Substitutions in a nanobody against a Lachnospiraceae HTH-like domain

The surface this nanobody covers is a short loop and the helices around it, on an HTH-like domain-containing protein from Lachnospiraceae. It mixes hydrophobic side chains and exposed backbone with acidic and basic residues. Every structure and binding effect described here comes from computation, and none has been measured.

Target sequence: MEEVFAELHNAYTNLAEGQKSCMICLVSIRNARQIIDSGINLRELLEYSQVPLHYRKEVSLGLNLSKYVKEK

Starting nanobody: QVQLQESGGGLVQAGGSLRLSCAASGTTFTNPGWGWYRQAPGKQREWVAGISSEGNTAYADFVKGRFTISRDNAKNTVFLQMNSLKPEDTAVYYCNRVDLDGDTDDPPWGKGTQVTVSS

Predicted starting complex, target first:
Amino acid sequence: MEEVFAELHNAYTNLAEGQKSCMICLVSIRNARQIIDSGINLRELLEYSQVPLHYRKEVSLGLNLSKYVKEK
Amino acid sequence: QVQLQESGGGLVQAGGSLRLSCAASGTTFTNPGWGWYRQAPGKQREWVAGISSEGNTAYADFVKGRFTISRDNAKNTVFLQMNSLKPEDTAVYYCNRVDLDGDTDDPPWGKGTQVTVSS
């Protein structure tokens, strides 16, 4: 799970403001199985990743989209 | 209004075992995931183990191989079997339920159950 926390953190810290939501969603698609299996609440996921809580919806959207899409 | 009650903690010698239980009451989701967390004095609460609605499990690196998470959906109960306990496992242990909708308000934490491992 530390790898997922770091990946979310990097998406938040390393991108321009207009691209953070998209990349956080993409990271959530990429890691959906690990996130779902971890049983971590989305609040705690973002807290441990040091990502603001208002990105909770982007994470949830990515987890839901993972049923239908995968990264190119 | 989900209410969580952790139990099964206590004082145990290093190398010993405990089985924690957590029961949920009140309004609940049909088949949620569960997580176990712990908080030692002066430290942040940390994730320990989880089990998905499908029954898939995950463990933090520091507890993998010693702890086993399980659940009983009919009783809205999650368990944590803790073996080979170490003094560094001393903490208050909490459970929580998870719904991945993103619209769910934070579930309130229970009081937790104290685990104390003597050397």

Numbering runs sequentially along each chain, with no antibody scheme. Initially, the binder's framework residues Y37, W47 and W109 meet the target between S38 and E44, CDR2 lies beside target I36 and D37, and CDR3 reaches across the loop toward target R56 and S60. Each mutant is one substitution in the running best, which at first is the starting nanobody.

Mutant 1. E54D shortens an acidic CDR2 residue that has no stable contact with the target. The E54D variant is predicted to bind about as strongly as the start, so the running best is unchanged. D54 forms a salt bridge with target R33, but an ion pair that is presumably exposed to water may gain little.

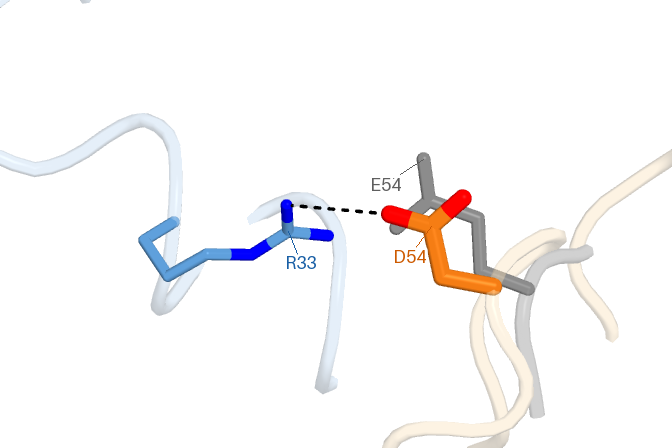
E54D near target R33, with the old side chain in gray, the new one in orange and target residues in blue. Only one of the repeated predictions is pictured each time, with dashes for its possible hydrogen bonds; the description keeps to bonds found in a majority of the models.

Mutant 2. D106Q neutralizes a CDR3 aspartate that forms salt bridges with target R43 and R56. Versus the running best, this variant is modelled as an equally good binder, and it is not kept. Q106 hydrogen-bonds to target N41 and E44, while binder D105 takes over the pairing with R56. Binder Y37 and R97 lose hydrogen bonds to N41, so gains and losses seem to cancel.

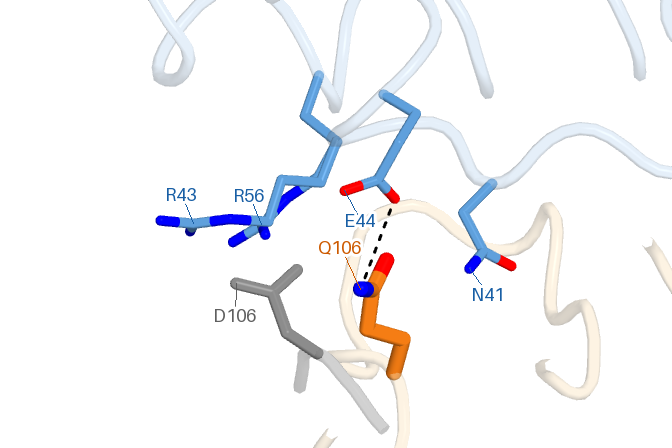
D106Q with target N41, R43, E44 and R56.

Mutant 3. S52Q lengthens a CDR2 serine that rests against target I36. When it is introduced into the running best, predicted binding is greatly weakened. Q52 hydrogen-bonds to target D37, but the I36 contact goes, as does the packing of binder N56 against D37. The site probably has too little room for glutamine.

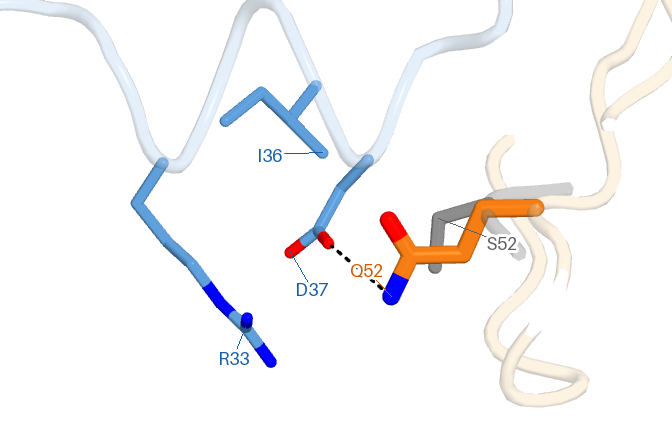
S52Q with target R33, I36 and D37.

Mutant 4. S52D replaces the same serine, next to target I36, with an acid. One would expect this variant to bind far more weakly than the running best. Its placement on the target is too uncertain to read contacts from. Extra bulk is again a plausible cause, perhaps compounded by negative charge near target D37.

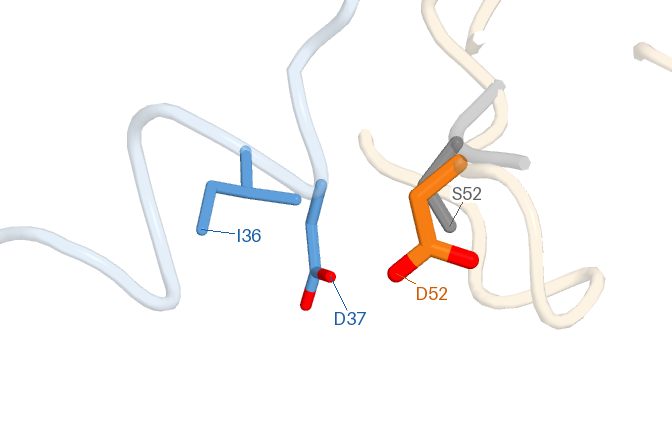
S52D with target I36 and D37.

Mutant 5. D101N removes the charge from a CDR3 residue that only grazes target S60. The binder with D101N is expected to bind about as avidly as the running best, which stays in place. N101 grazes S60 too, and binder D106 shifts toward target N41 and E44. The charge at 101 appears to matter little here.

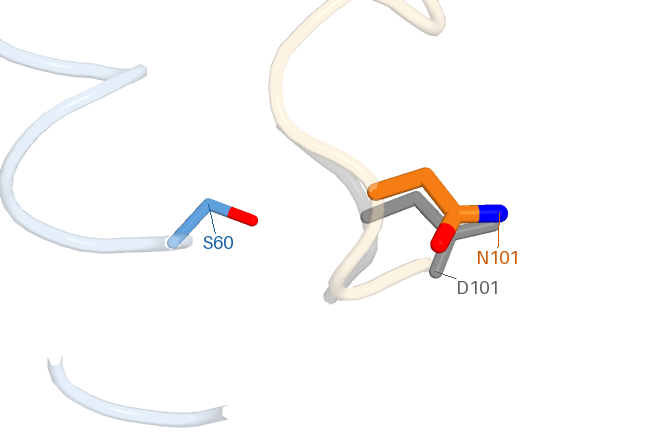
D101N beside target S60.

Mutant 6. G50L adds a large side chain to a CDR2 glycine in light contact with target D37, S38 and G39. The G50L variant is predicted to bind far less strongly. No reliable binding arrangement emerges, and the likely explanation is that leucine occupies space the target's loop needs.

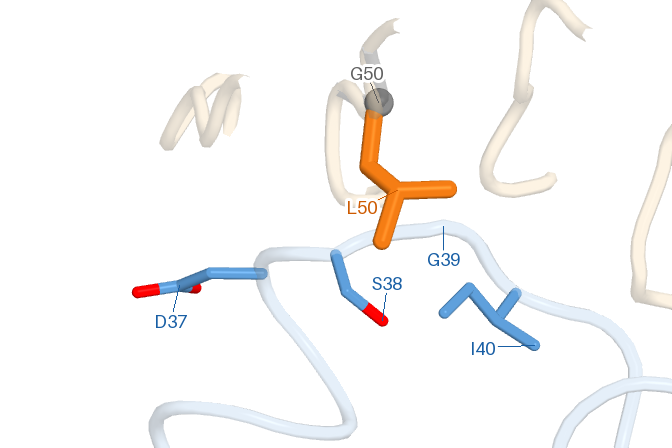
G50L, laid onto the earlier design's pose, with target D37, S38, G39 and I40.

Mutant 7. G50S puts a much smaller side chain on that glycine, facing the same target residues. Versus the running best, it is predicted to be the weaker binder by a wide margin. Its position on the target is also uncertain. Since serine and leucine fare alike, the site may need either the close approach or the backbone freedom that glycine allows.

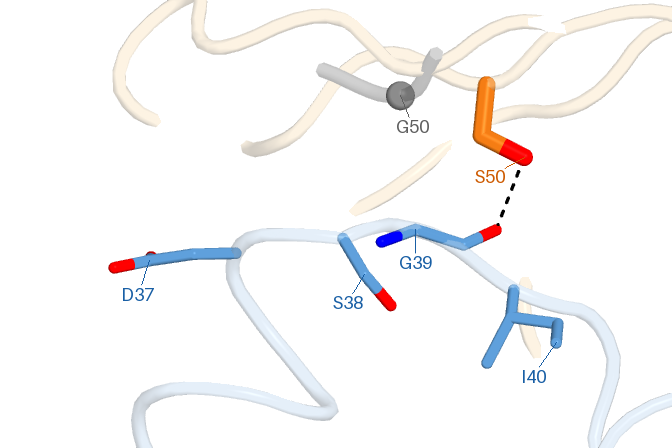
G50S with target D37, S38, G39 and I40.

Mutant 8. S52N exchanges the serine against target I36 for a short, neutral amide. With it in the running best, computed binding is weakened, though less than with glutamine or aspartate. N52 turns to hydrogen-bond with target D37, and binder V98 loses its hold on target I40 and N41. All three replacements are bigger than serine, which suggests that a snug fit matters more than an added hydrogen bond.

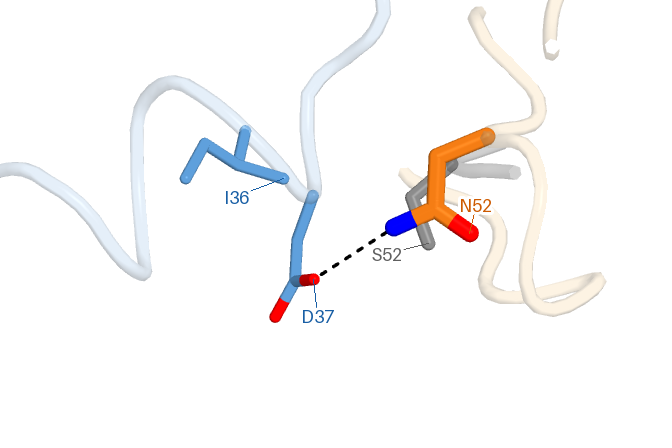
S52N with target I36 and D37.

Mutant 9. G33S gives a side chain to a CDR1 glycine with no lasting target contact. One would expect this variant to bind more tightly, and it becomes the running best. S33 only brushes target I36 and G39, but CDR3 rearranges: binder D106 gains a hydrogen bond to target N41, while binder V98, G102 and D103 let go of target I40, S60 and K57, respectively. These contacts do not clearly explain the gain. Serine may help by steadying the binder's own loops.

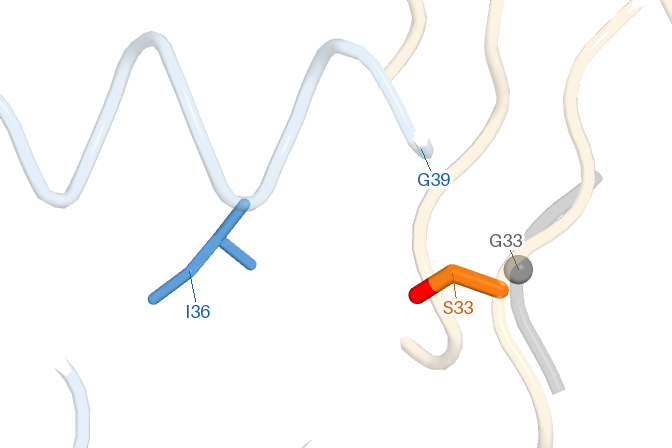
G33S with target I36 and G39.

Mutant 10. T104Y, made on the G33S background, replaces a CDR3 threonine whose backbone hydrogen-bonds to target R56. This binder is expected to bind less avidly than the running best. The backbone bond survives and binder D105 pairs with R56, but the ring finds no partner, and binder Y37, N96 and R97 all lose contacts with target N41. The tyrosine may disturb how CDR3 sits around that asparagine.

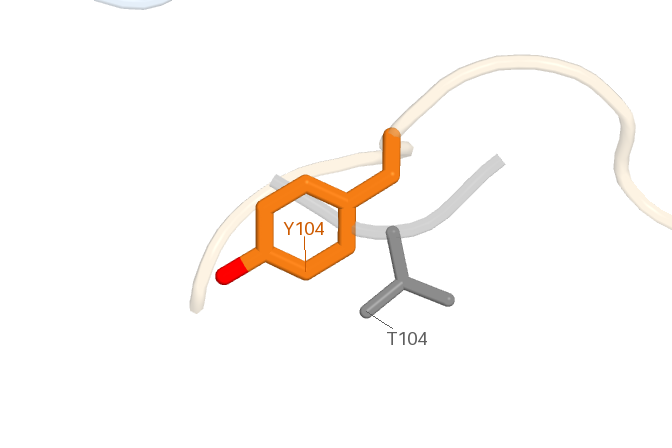
T104Y, with no target residue close enough to be drawn.

Mutant 11. N56Y swaps out a CDR2 asparagine that lies against target D37 and hydrogen-bonds to it. The N56Y variant is predicted to bind much less strongly. The model cannot place it with confidence, so the reason is tentative: tyrosine may be too long to fit beside D37 and preserve the hydrogen bond.

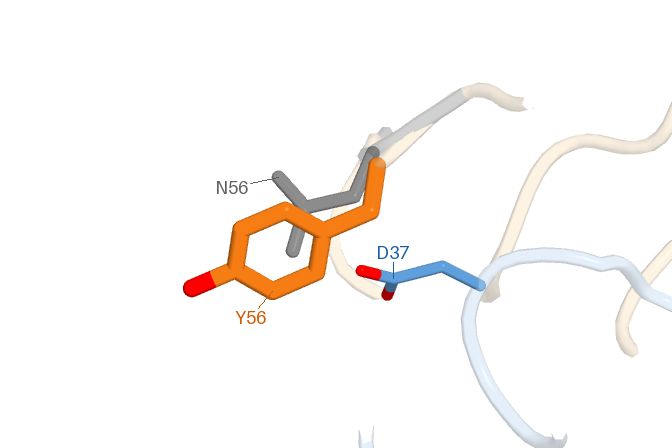
N56Y, laid onto the earlier design's pose, with target D37.

Mutant 12. L100Y replaces a CDR3 leucine that, in the running best, leans on target I36. This variant is modelled as the stronger binder of the two, and it is carried forward with G33S. The ring of Y100 nestles among target I36, G39, L42 and L63, its side chain hydrogen-bonds to the backbone of target I35 and I40, and its own backbone bonds to target N64. Tyrosine seems to suit a hydrophobic pocket lined with exposed backbone, outweighing the contacts lost between binder Y37 and target I40, and binder T104 and target R56.

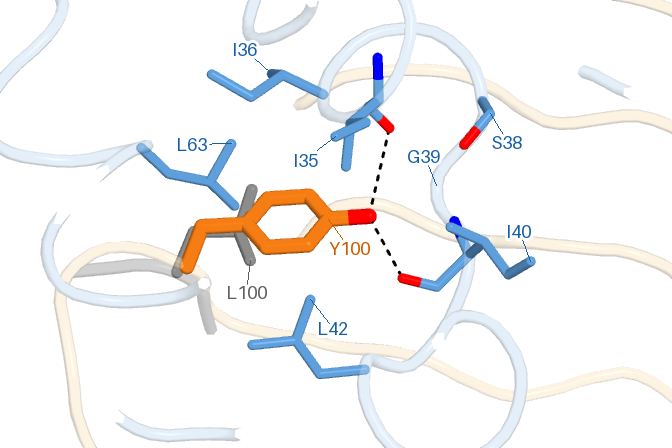
L100Y with target I35, I36, S38, G39, I40, L42 and L63.

Mutant 13. A58G trims a CDR2 alanine that just reaches target D37 and S38. When it is introduced into the running best, modelled binding is essentially unchanged, so alanine stays. G58 makes a backbone-to-backbone hydrogen bond with D37, a gain that glycine's extra flexibility may offset.

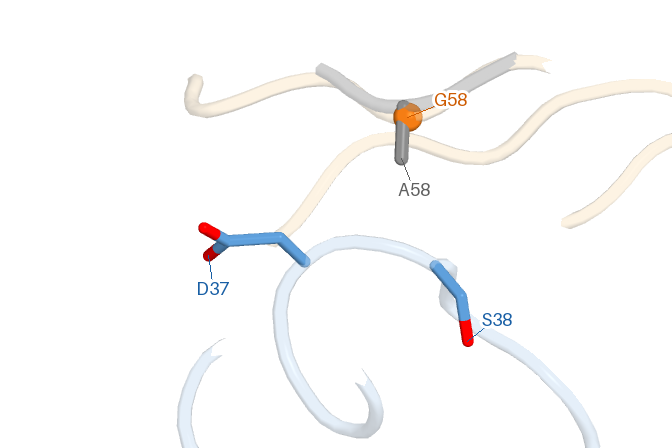
A58G with target D37 and S38.

Mutant 14. D106R reverses the charge of the CDR3 aspartate, which now hydrogen-bonds to target N41 and sits near target E44. One would expect this variant to bind just as tightly as the running best, and it is not adopted. R106 forms a salt bridge with E44 but also comes close to target R43. With opposite charges side by side on the target, either sign probably trades one attraction for one repulsion.

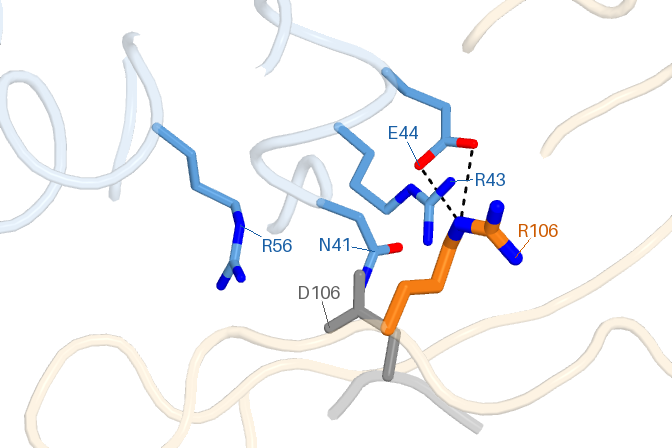
D106R with target N41, R43, E44 and R56.

Mutant 15. N56H puts a small ring in place of the asparagine bonded to target D37. The binder with N56H is expected to bind about as avidly as the running best, so asparagine remains. H56 keeps both the packing and the hydrogen bond with D37, and adds a bond to target R33. Being more compact than tyrosine, histidine can apparently do the asparagine's job.

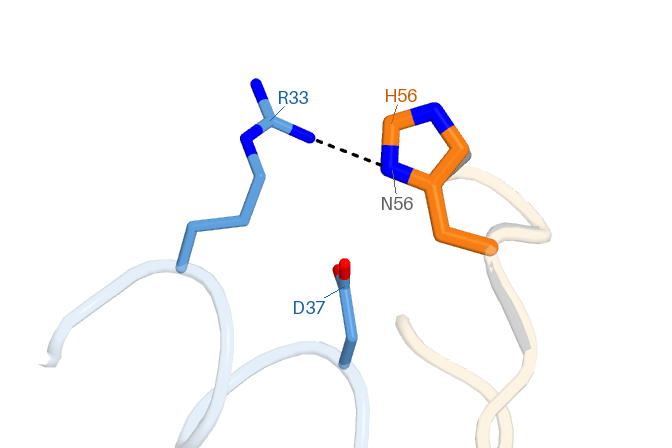
N56H with target R33 and D37.

Mutant 16. N96Y enlarges a residue at the base of CDR3 that sits against target N41. The N96Y variant is predicted to bind less strongly than the running best. Y96 still touches N41, but binder R97 and D106 lose their hydrogen bonds to it. The ring likely crowds out these polar partners without replacing what they supply.

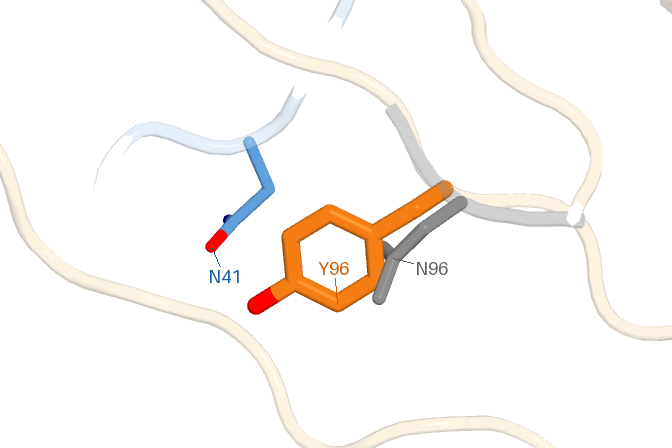
N96Y beside target N41.

Mutant 17. A58Q extends the alanine that skims target D37 and S38. Versus the running best, it is predicted to be an equally good binder, and it is left out. Q58 lies along target Q34, D37 and S38. With glycine and glutamine both tolerated, this looks like an open edge where extra contact adds little.

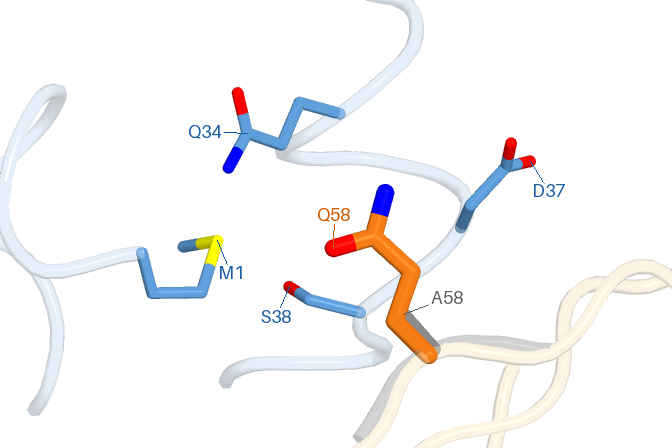
A58Q with target M1, Q34, D37 and S38.

The best design overall carries G33S and L100Y. It is predicted to bind far more strongly than the starting nanobody, and its interface is modelled with confidence.

Final nanobody: QVQLQESGGGLVQAGGSLRLSCAASGTTFTNPSWGWYRQAPGKQREWVAGISSEGNTAYADFVKGRFTISRDNAKNTVFLQMNSLKPEDTAVYYCNRVDYDGDTDDPPWGKGTQVTVSS

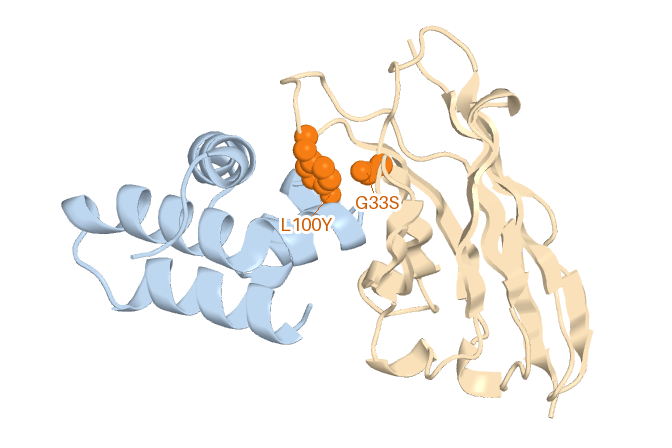
The final complex, with the target in pale blue, the binder in pale orange and the side chains that differ from the start as orange spheres.

For this target, the predictions favor a close fit around the stretch from I35 to E44. At binder position 100 they favor tyrosine, which both fills the pocket formed by target I36, G39, L42 and L63 and bonds to its backbone. Serine is preferred over glycine at binder 33, perhaps for an indirect reason. Target N41 appears to want polar partners, supplied by binder Y37, N96, D106 and the backbone of R97. Binder W47 covers target M1, S38 and I40, and W109 meets E44, although the framework residues were never varied.

Beside target I36 and D37, the predictions favor small residues: glycine at binder 50, serine at 52, and a compact hydrogen-bonding side chain such as asparagine or histidine at 56. Binder positions 54, 58, 101 and 106 tolerate the changes tried, and new salt bridges at 54 and 106 bring no computed gain. The things to avoid are a side chain at 50, a larger one at 52, and tyrosine at 56, 96 or 104.